# Lessons from a nanobody designed against a DUF4176 protein

The starting design was a 121-residue nanobody set against a DUF4176 domain-containing protein from Paenibacillus dendritiformis. All structures and outcomes here were computed, and no binding experiment supports them.

Target sequence: MEKLLPIGSVVRLRNGEKRIMIYGRYQKKVNSELVFDYIACLYPEGNMNPNQAFLFDHDLIEEIYFRGFQDIEELSYNQMLQDYRERVDDSN

Starting nanobody: QVQLVETGGGLVQPGGSLRLSCAASGFNFGDYRVGWARQVPGKGLEWVSYIKRSGSSIYQDSVKGRFTISRDNAKSTVYLQMNSLKPEDTAVYYCATWSSLQRIGEDDDSWGQGTQVTVSS

Modelled complex:
Amino acid sequence: MEKLLPIGSVVRLRNGEKRIMIYGRYQKKVNSELVFDYIACLYPEGNMNPNQAFLFDHDLIEEIYFRGFQDIEELSYNQMLQDYRERVDDSN
Amino acid sequence: QVQLVETGGGLVQPGGSLRLSCAASGFNFGDYRVGWARQVPGKGLEWVSYIKRSGSSIYQDSVKGRFTISRDNAKSTVYLQMNSLKPEDTAVYYCATWSSLQRIGEDDDSWGQGTQVTVSS
């Protein structure tokens, strides 16, 4: 299972033209058991309407325009997320 | 028109097994999350399992290790293998789909008609 992109990453999704910026990871949809790899807002507009953010998994990303900032703090947090994801995703 | 048709329900004794199937049509099956929920008598609707577009599977704790979800994209079909069945598994089981891309303010679910599973001596 591939590690998630850092927050601040700018991507485009399969069948989409608009660039979007990842601002959250391992995102549970409210009032749902559905968990998504990412939540994103429009680039460059930002999170102007938080009720219209995009939820999607990593395999829907077609192009990465920018990988967000990563330091020791981000790498440590990303490893914690990866451990969580591997614990929950026990299917194959 | 999206259609989901469940089959494979029935009456089984505790400890037995059943395999549910859900045939899907009217959409690009490989692009969706697909799964199962159940309506337990006297309780609300609860999630059982779903399988992501990537092939990763998620299970409710009470069925993990006993139930196995799988999908066959070539046949547009999702399966639920249910082993070691218990009386508390008695429910109407619904097949459901969700888009792999969602907006927070929108629900885009499609549901089948359901199939009855009864676990009783």

Numbering runs sequentially along each chain, without an antibody scheme. The binder's CDR3 lay along the target's Asn51 to Leu55, forming backbone hydrogen bonds. Binder Arg33, Tyr50 and Trp98 met the target loop around Leu34, while CDR2 reached target Asp59 and Asp89.

## 1. Positions 33 and 104

The first mutant changed arginine 33 to tyrosine in CDR1 and isoleucine 104 to alanine in CDR3. It was superior to the start by the score and became the running best.

Tyr33 still rested on target Phe36, but replaced a salt bridge to target Asp57 with a hydrogen bond. Binder Lys52 took over arginine's bond to the target's Val35 backbone. Ala104 gave up packing against target Ile39, Ala53 and Leu55 while keeping its backbone bond to Ala53. These contacts did not clearly explain the gain.

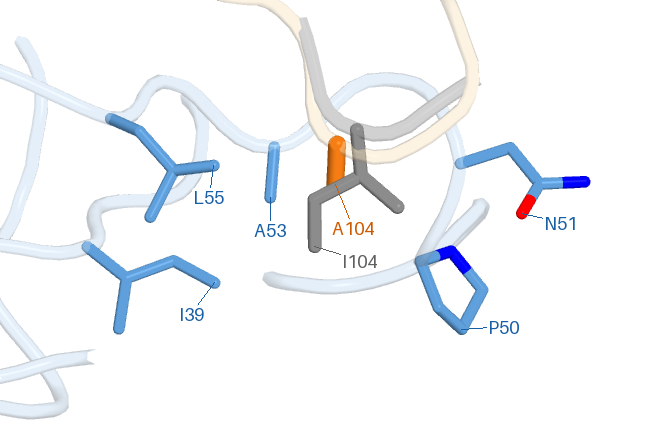
Isoleucine 104 to alanine near target Ile39, Asn51, Ala53 and Leu55, with the old side chain gray, the new one orange and target residues blue. These views use one predicted model apiece and draw its polar contacts as dashes; the text follows the consensus of the predictions, so the two can differ.

## 2. Position 50

Changing tyrosine 50 to asparagine in CDR2 gave an inferior mutant, which was dropped. Tyrosine had lain against target Leu34 and hydrogen-bonded to the Val35 backbone. Asparagine only grazed that loop, probably because it was too short.

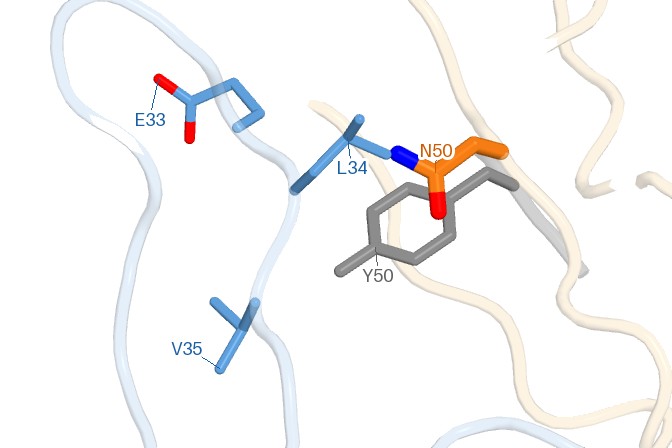
Tyrosine 50 to asparagine beside target Glu33, Leu34 and Val35.

## 3. Positions 33, 54, 101 and 103

This mutant combined tyrosine 33 to methionine, serine 54 to valine, leucine 101 to isoleucine and arginine 103 to isoleucine. The score placed it above the running best, and all four were carried forward.

Met33 lost the bond to target Asp57 but touched both Leu34 and Phe36, a hydrophobic pair suited to its flexible, nonpolar chain. In CDR2, Val54 settled against target Asp59. In CDR3, Ile101 kept target Leu13 and Leu60 but left Phe54 and Phe56. Ile103 still covered target Gln52 and Phe54, without arginine's bond to the Gln52 backbone. No single substitution could be credited from this comparison.

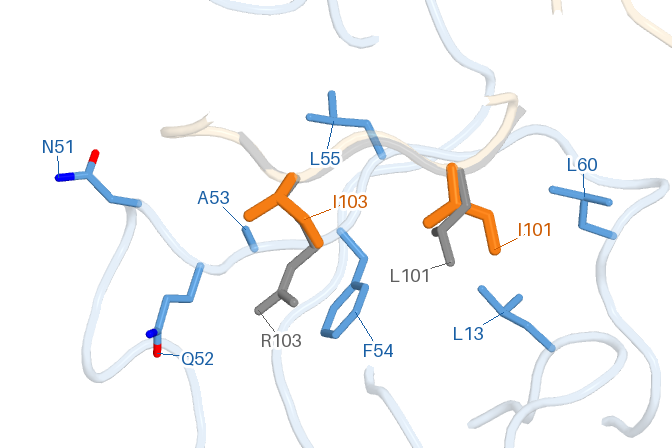
Arginine 103 to isoleucine and leucine 101 to isoleucine near target Leu13, Gln52, Phe54 and Leu60.

## 4. Position 57

Serine 57 to threonine, in CDR2, left the score about level and was not kept. Serine had no stable contact, whereas the threonine's backbone bonded to target Asn92. As the target's last residue, Asn92 may be too mobile to anchor much.

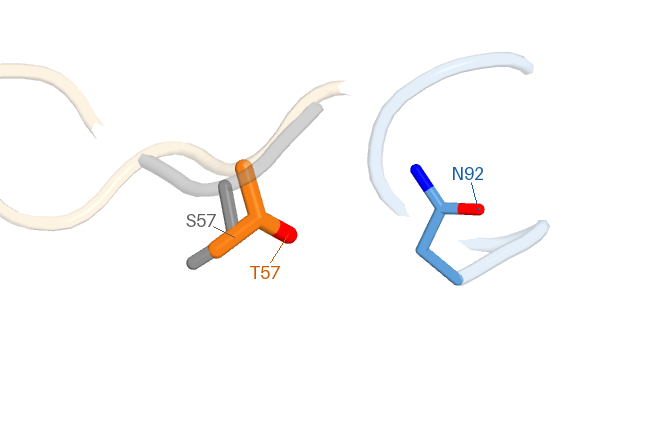
Serine 57 to threonine beside target Asn92.

## 5. Positions 50 and 101

With tyrosine 50 to tryptophan and isoleucine 101 to glycine, the mutant was far inferior and was discarded. It could not be placed reliably on the target. Tryptophan lacks the hydroxyl with which tyrosine could reach the target's Glu33 and Val35 backbone, and glycine has no side chain to cover target Leu13 and Leu60. Either loss might have been responsible.

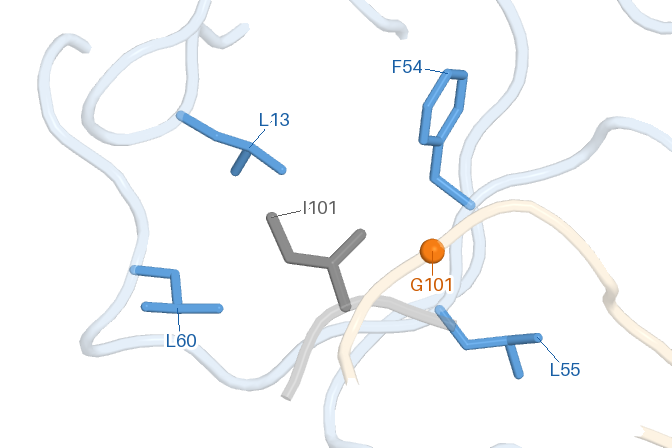
Isoleucine 101 to glycine, overlaid on the earlier design's pose, near target Leu13, Phe54 and Leu60.

## 6. Positions 102 and 104

Glutamine 102 to phenylalanine, together with alanine 104 to tryptophan, scored far below the running best and was set aside. No dependable binding arrangement emerged. Gln102 had hydrogen-bonded to target Lys29 while nestling among Leu34, Phe36 and Leu55, and Ala104 had sat against target Asn51 and Ala53. Large rings may have crowded this stretch, where the two backbones paired.

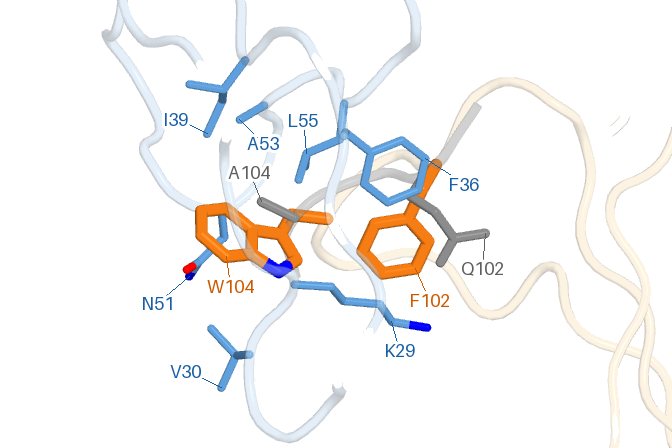
Glutamine 102 to phenylalanine and alanine 104 to tryptophan near target Lys29, Phe36, Ala53 and Leu55.

## 7. Positions 53 and 54

Arginine 53 to lysine and valine 54 to leucine, both in CDR2, made little difference, so the running best stood. Lys53 lost the salt bridge to target Asp59 and remained near the like charge of target Arg14. Leu54 leaned on Asp59 as valine had. Either the bridge mattered little or the two substitutions offset each other.

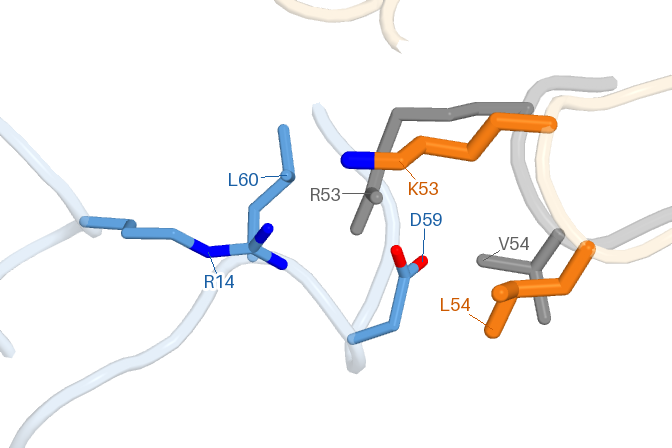
Arginine 53 to lysine and valine 54 to leucine near target Arg14, Asp59 and Leu60.

## 8. Positions 53 and 105

The pairing of arginine 53 to histidine with glycine 105 to leucine was far inferior by the score and went no further. His53 traded the salt bridge for a hydrogen bond to target Asp59 and touched Leu60. In CDR3, Leu105 kept the backbone bond to target Asn51 and added packing on Val30 and Asn51, while binder Ala104 lost its hold on Asn51. The contacts hardly accounted for so large a fall, though the loop may have needed glycine's conformational freedom.

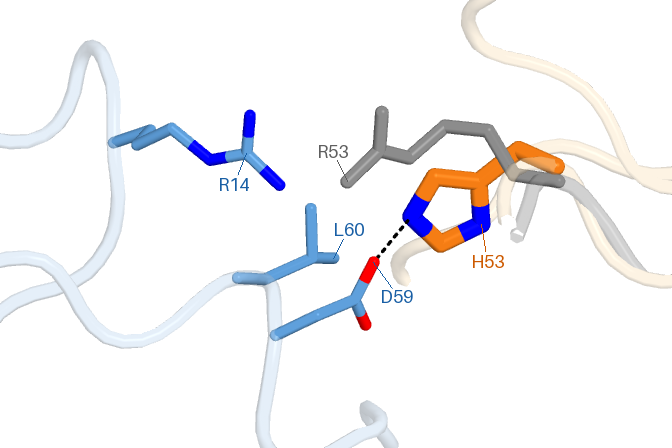
Arginine 53 to histidine near target Arg14, Asp59 and Leu60.

## 9. Positions 50 and 103

Tyrosine 50 to glycine came with isoleucine 103 to alanine. Far inferior to the running best, this mutant was rejected, and its position on the target was uncertain. The substitutions removed the ring that covered target Leu34 and most of the side chain that covered target Gln52 and Phe54, plausibly weakening two patches at once.

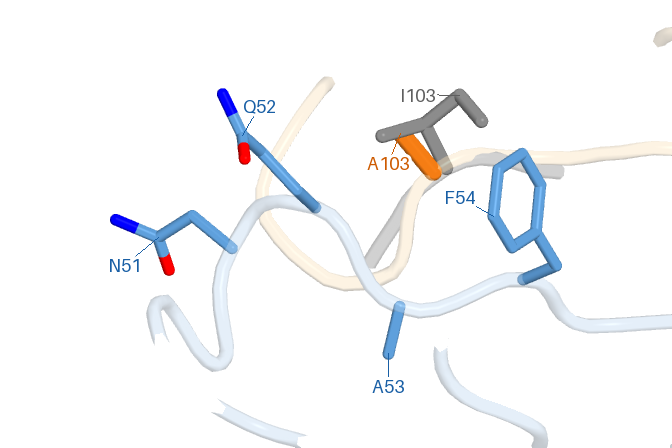
Isoleucine 103 to alanine near target Gln52 and Phe54.

## 10. Position 33

Returning methionine 33 to tyrosine produced an inferior score, so methionine stayed. Tyrosine regained the hydrogen bond to target Asp57 and kept Phe36, but lost Leu34. This single substitution suggested that covering the hydrophobic pair was worth more than the polar bond.

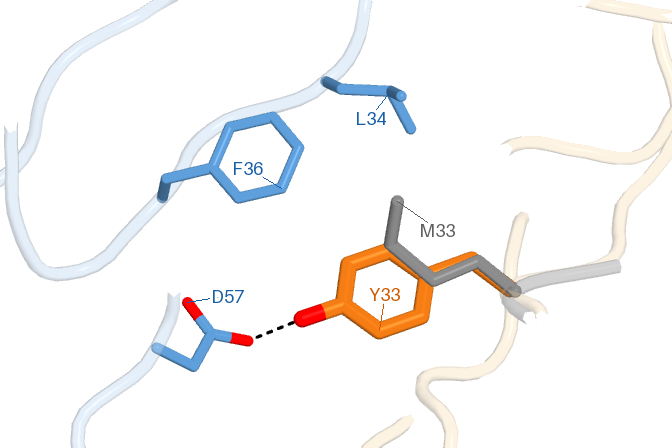
Methionine 33 to tyrosine near target Leu34, Phe36 and Asp57.

## 11. Positions 54 and 102

Valine 54 to methionine plus glutamine 102 to leucine proved far inferior, and neither was retained. Met54 touched target Asp59 as before. Leu102 preserved much of glutamine's packing but lost target Leu34 and the hydrogen bond to target Lys29, and the backbone of binder Ile103 also let go of Lys29. Loss of the amide was a likely cause, although it was not tested alone.

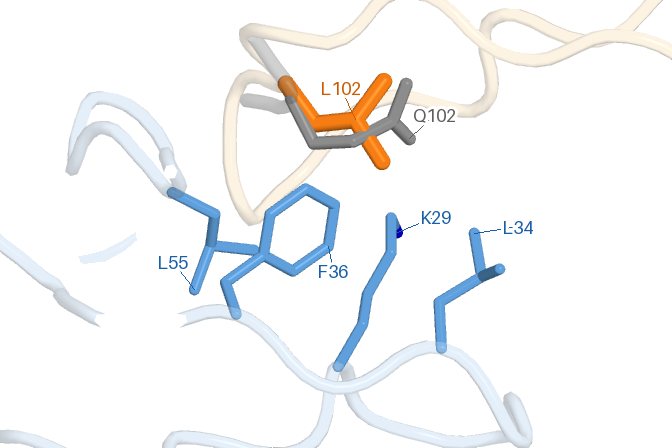
Glutamine 102 to leucine among target Lys29, Leu34, Phe36 and Leu55.

## 12. Position 54

Restoring valine 54 to serine was superior by the score, making this mutant the running best. Serine only brushed target Asp59, and binder Arg53 gained packing on target Leu60. A small polar residue probably suited the carboxylate better than a nonpolar one that kept water from it. Valine had evidently been accepted earlier on the strength of its companion substitutions.

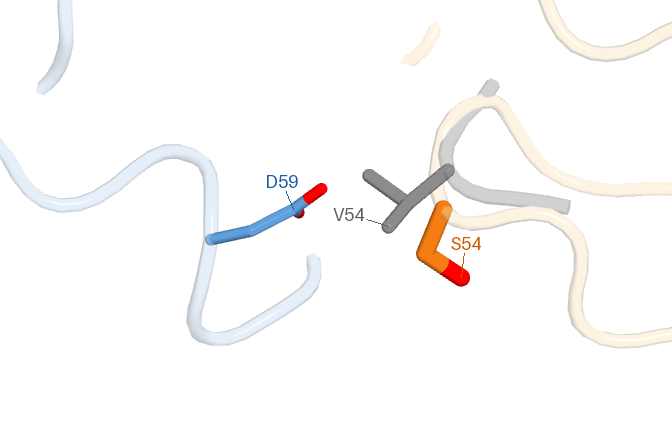
Valine 54 to serine beside target Asp59.

## 13. Positions 56 and 103

The score judged serine 56 to asparagine with isoleucine 103 to glutamine inferior, and the running best was unchanged. In CDR2, Asn56 lost serine's hydrogen bond to target Asp89. Gln103 kept target Phe54 but left Gln52, and binder Ala104 no longer packed against target Ala53. Either the missing bond or the looser CDR3 could explain the decline.

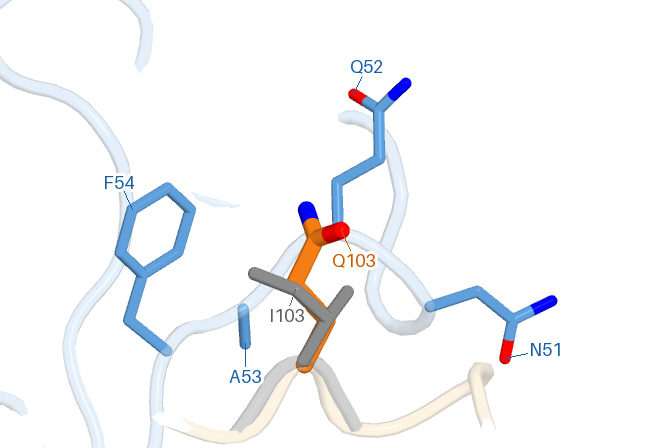
Isoleucine 103 to glutamine near target Gln52, Ala53 and Phe54.

## 14. Position 57

Serine 57 to threonine, tried on the new running best, was about equal to it and was not adopted. The backbone bond to target Asn92 reappeared, while binder Ser56 lost its bond to target Asp89, perhaps an even exchange.

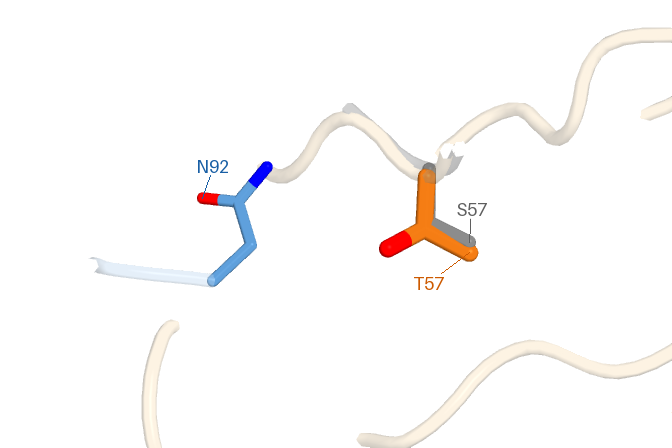
Serine 57 to threonine next to target Asn92.

## 15. Position 50

Tyrosine 50 to histidine was inferior by the score, so tyrosine remained. The smaller ring still lay on target Leu34 but lost the bonds to the target's Glu33 and Val35 backbone. New CDR2 bonds to target Asp90 and Ser91 apparently did not compensate. As with asparagine, insufficient reach was the likely problem.

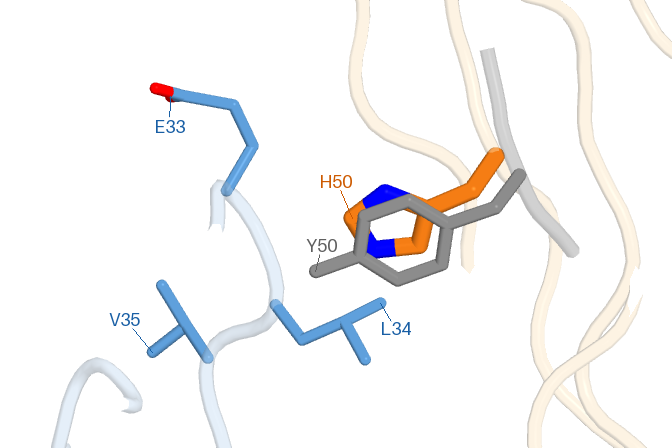
Tyrosine 50 to histidine beside target Glu33, Leu34 and Val35.

## 16. Position 58

Isoleucine 58 to leucine, in CDR2, scored much like the running best and was not taken up. Neither side chain made a lasting target contact, consistent with the similar result.

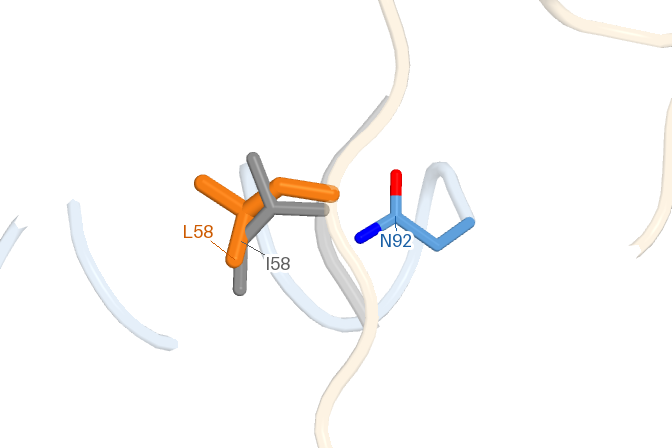
Isoleucine 58 to leucine, shown with target Asn92.

## The resulting design

Mutant 12 was the best overall, far superior to the start by the score and with a confidently predicted interface. It differed from the start at Met33, Ile101, Ile103 and Ala104.

Final nanobody: QVQLVETGGGLVQPGGSLRLSCAASGFNFGDYMVGWARQVPGKGLEWVSYIKRSGSSIYQDSVKGRFTISRDNAKSTVYLQMNSLKPEDTAVYYCATWSSIQIAGEDDDSWGQGTQVTVSS

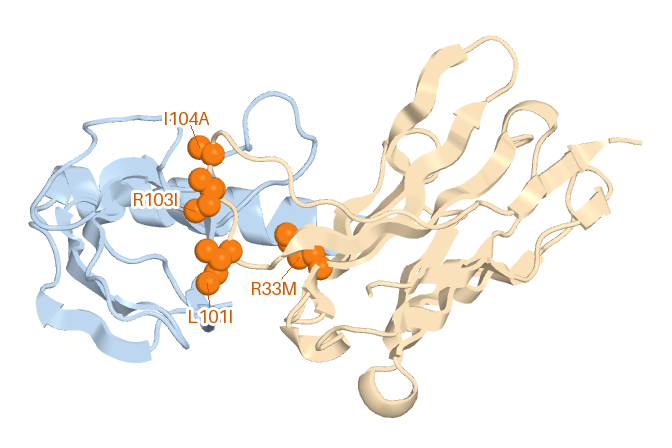
The whole final complex, with the target pale blue, the binder pale orange and side chains that differ from the start as orange spheres.

## What this target wants

The predictions favored a binder that covered the target's Leu34 and Phe36 and paired its backbone with the stretch from Asn51 to Leu55. Single substitutions gave the clearest guidance. Binder position 50 did best with tyrosine, whose ring packed while its hydroxyl could reach the target backbone. Position 33 preferred nonpolar methionine to tyrosine, and position 54 preferred serine to valine beside target Asp59.

Combined substitutions pointed less firmly to a CDR3 with hydrophobic side chains at 101 and 103, a hydrogen-bonding glutamine at 102 for target Lys29, and small residues at 104 and 105. Conservative changes at binder positions 57 and 58 mattered little. The predictions argued against shortening Tyr50, removing the amide of Gln102 or adding bulk along the paired backbone, and extra contacts alone did not ensure a superior design.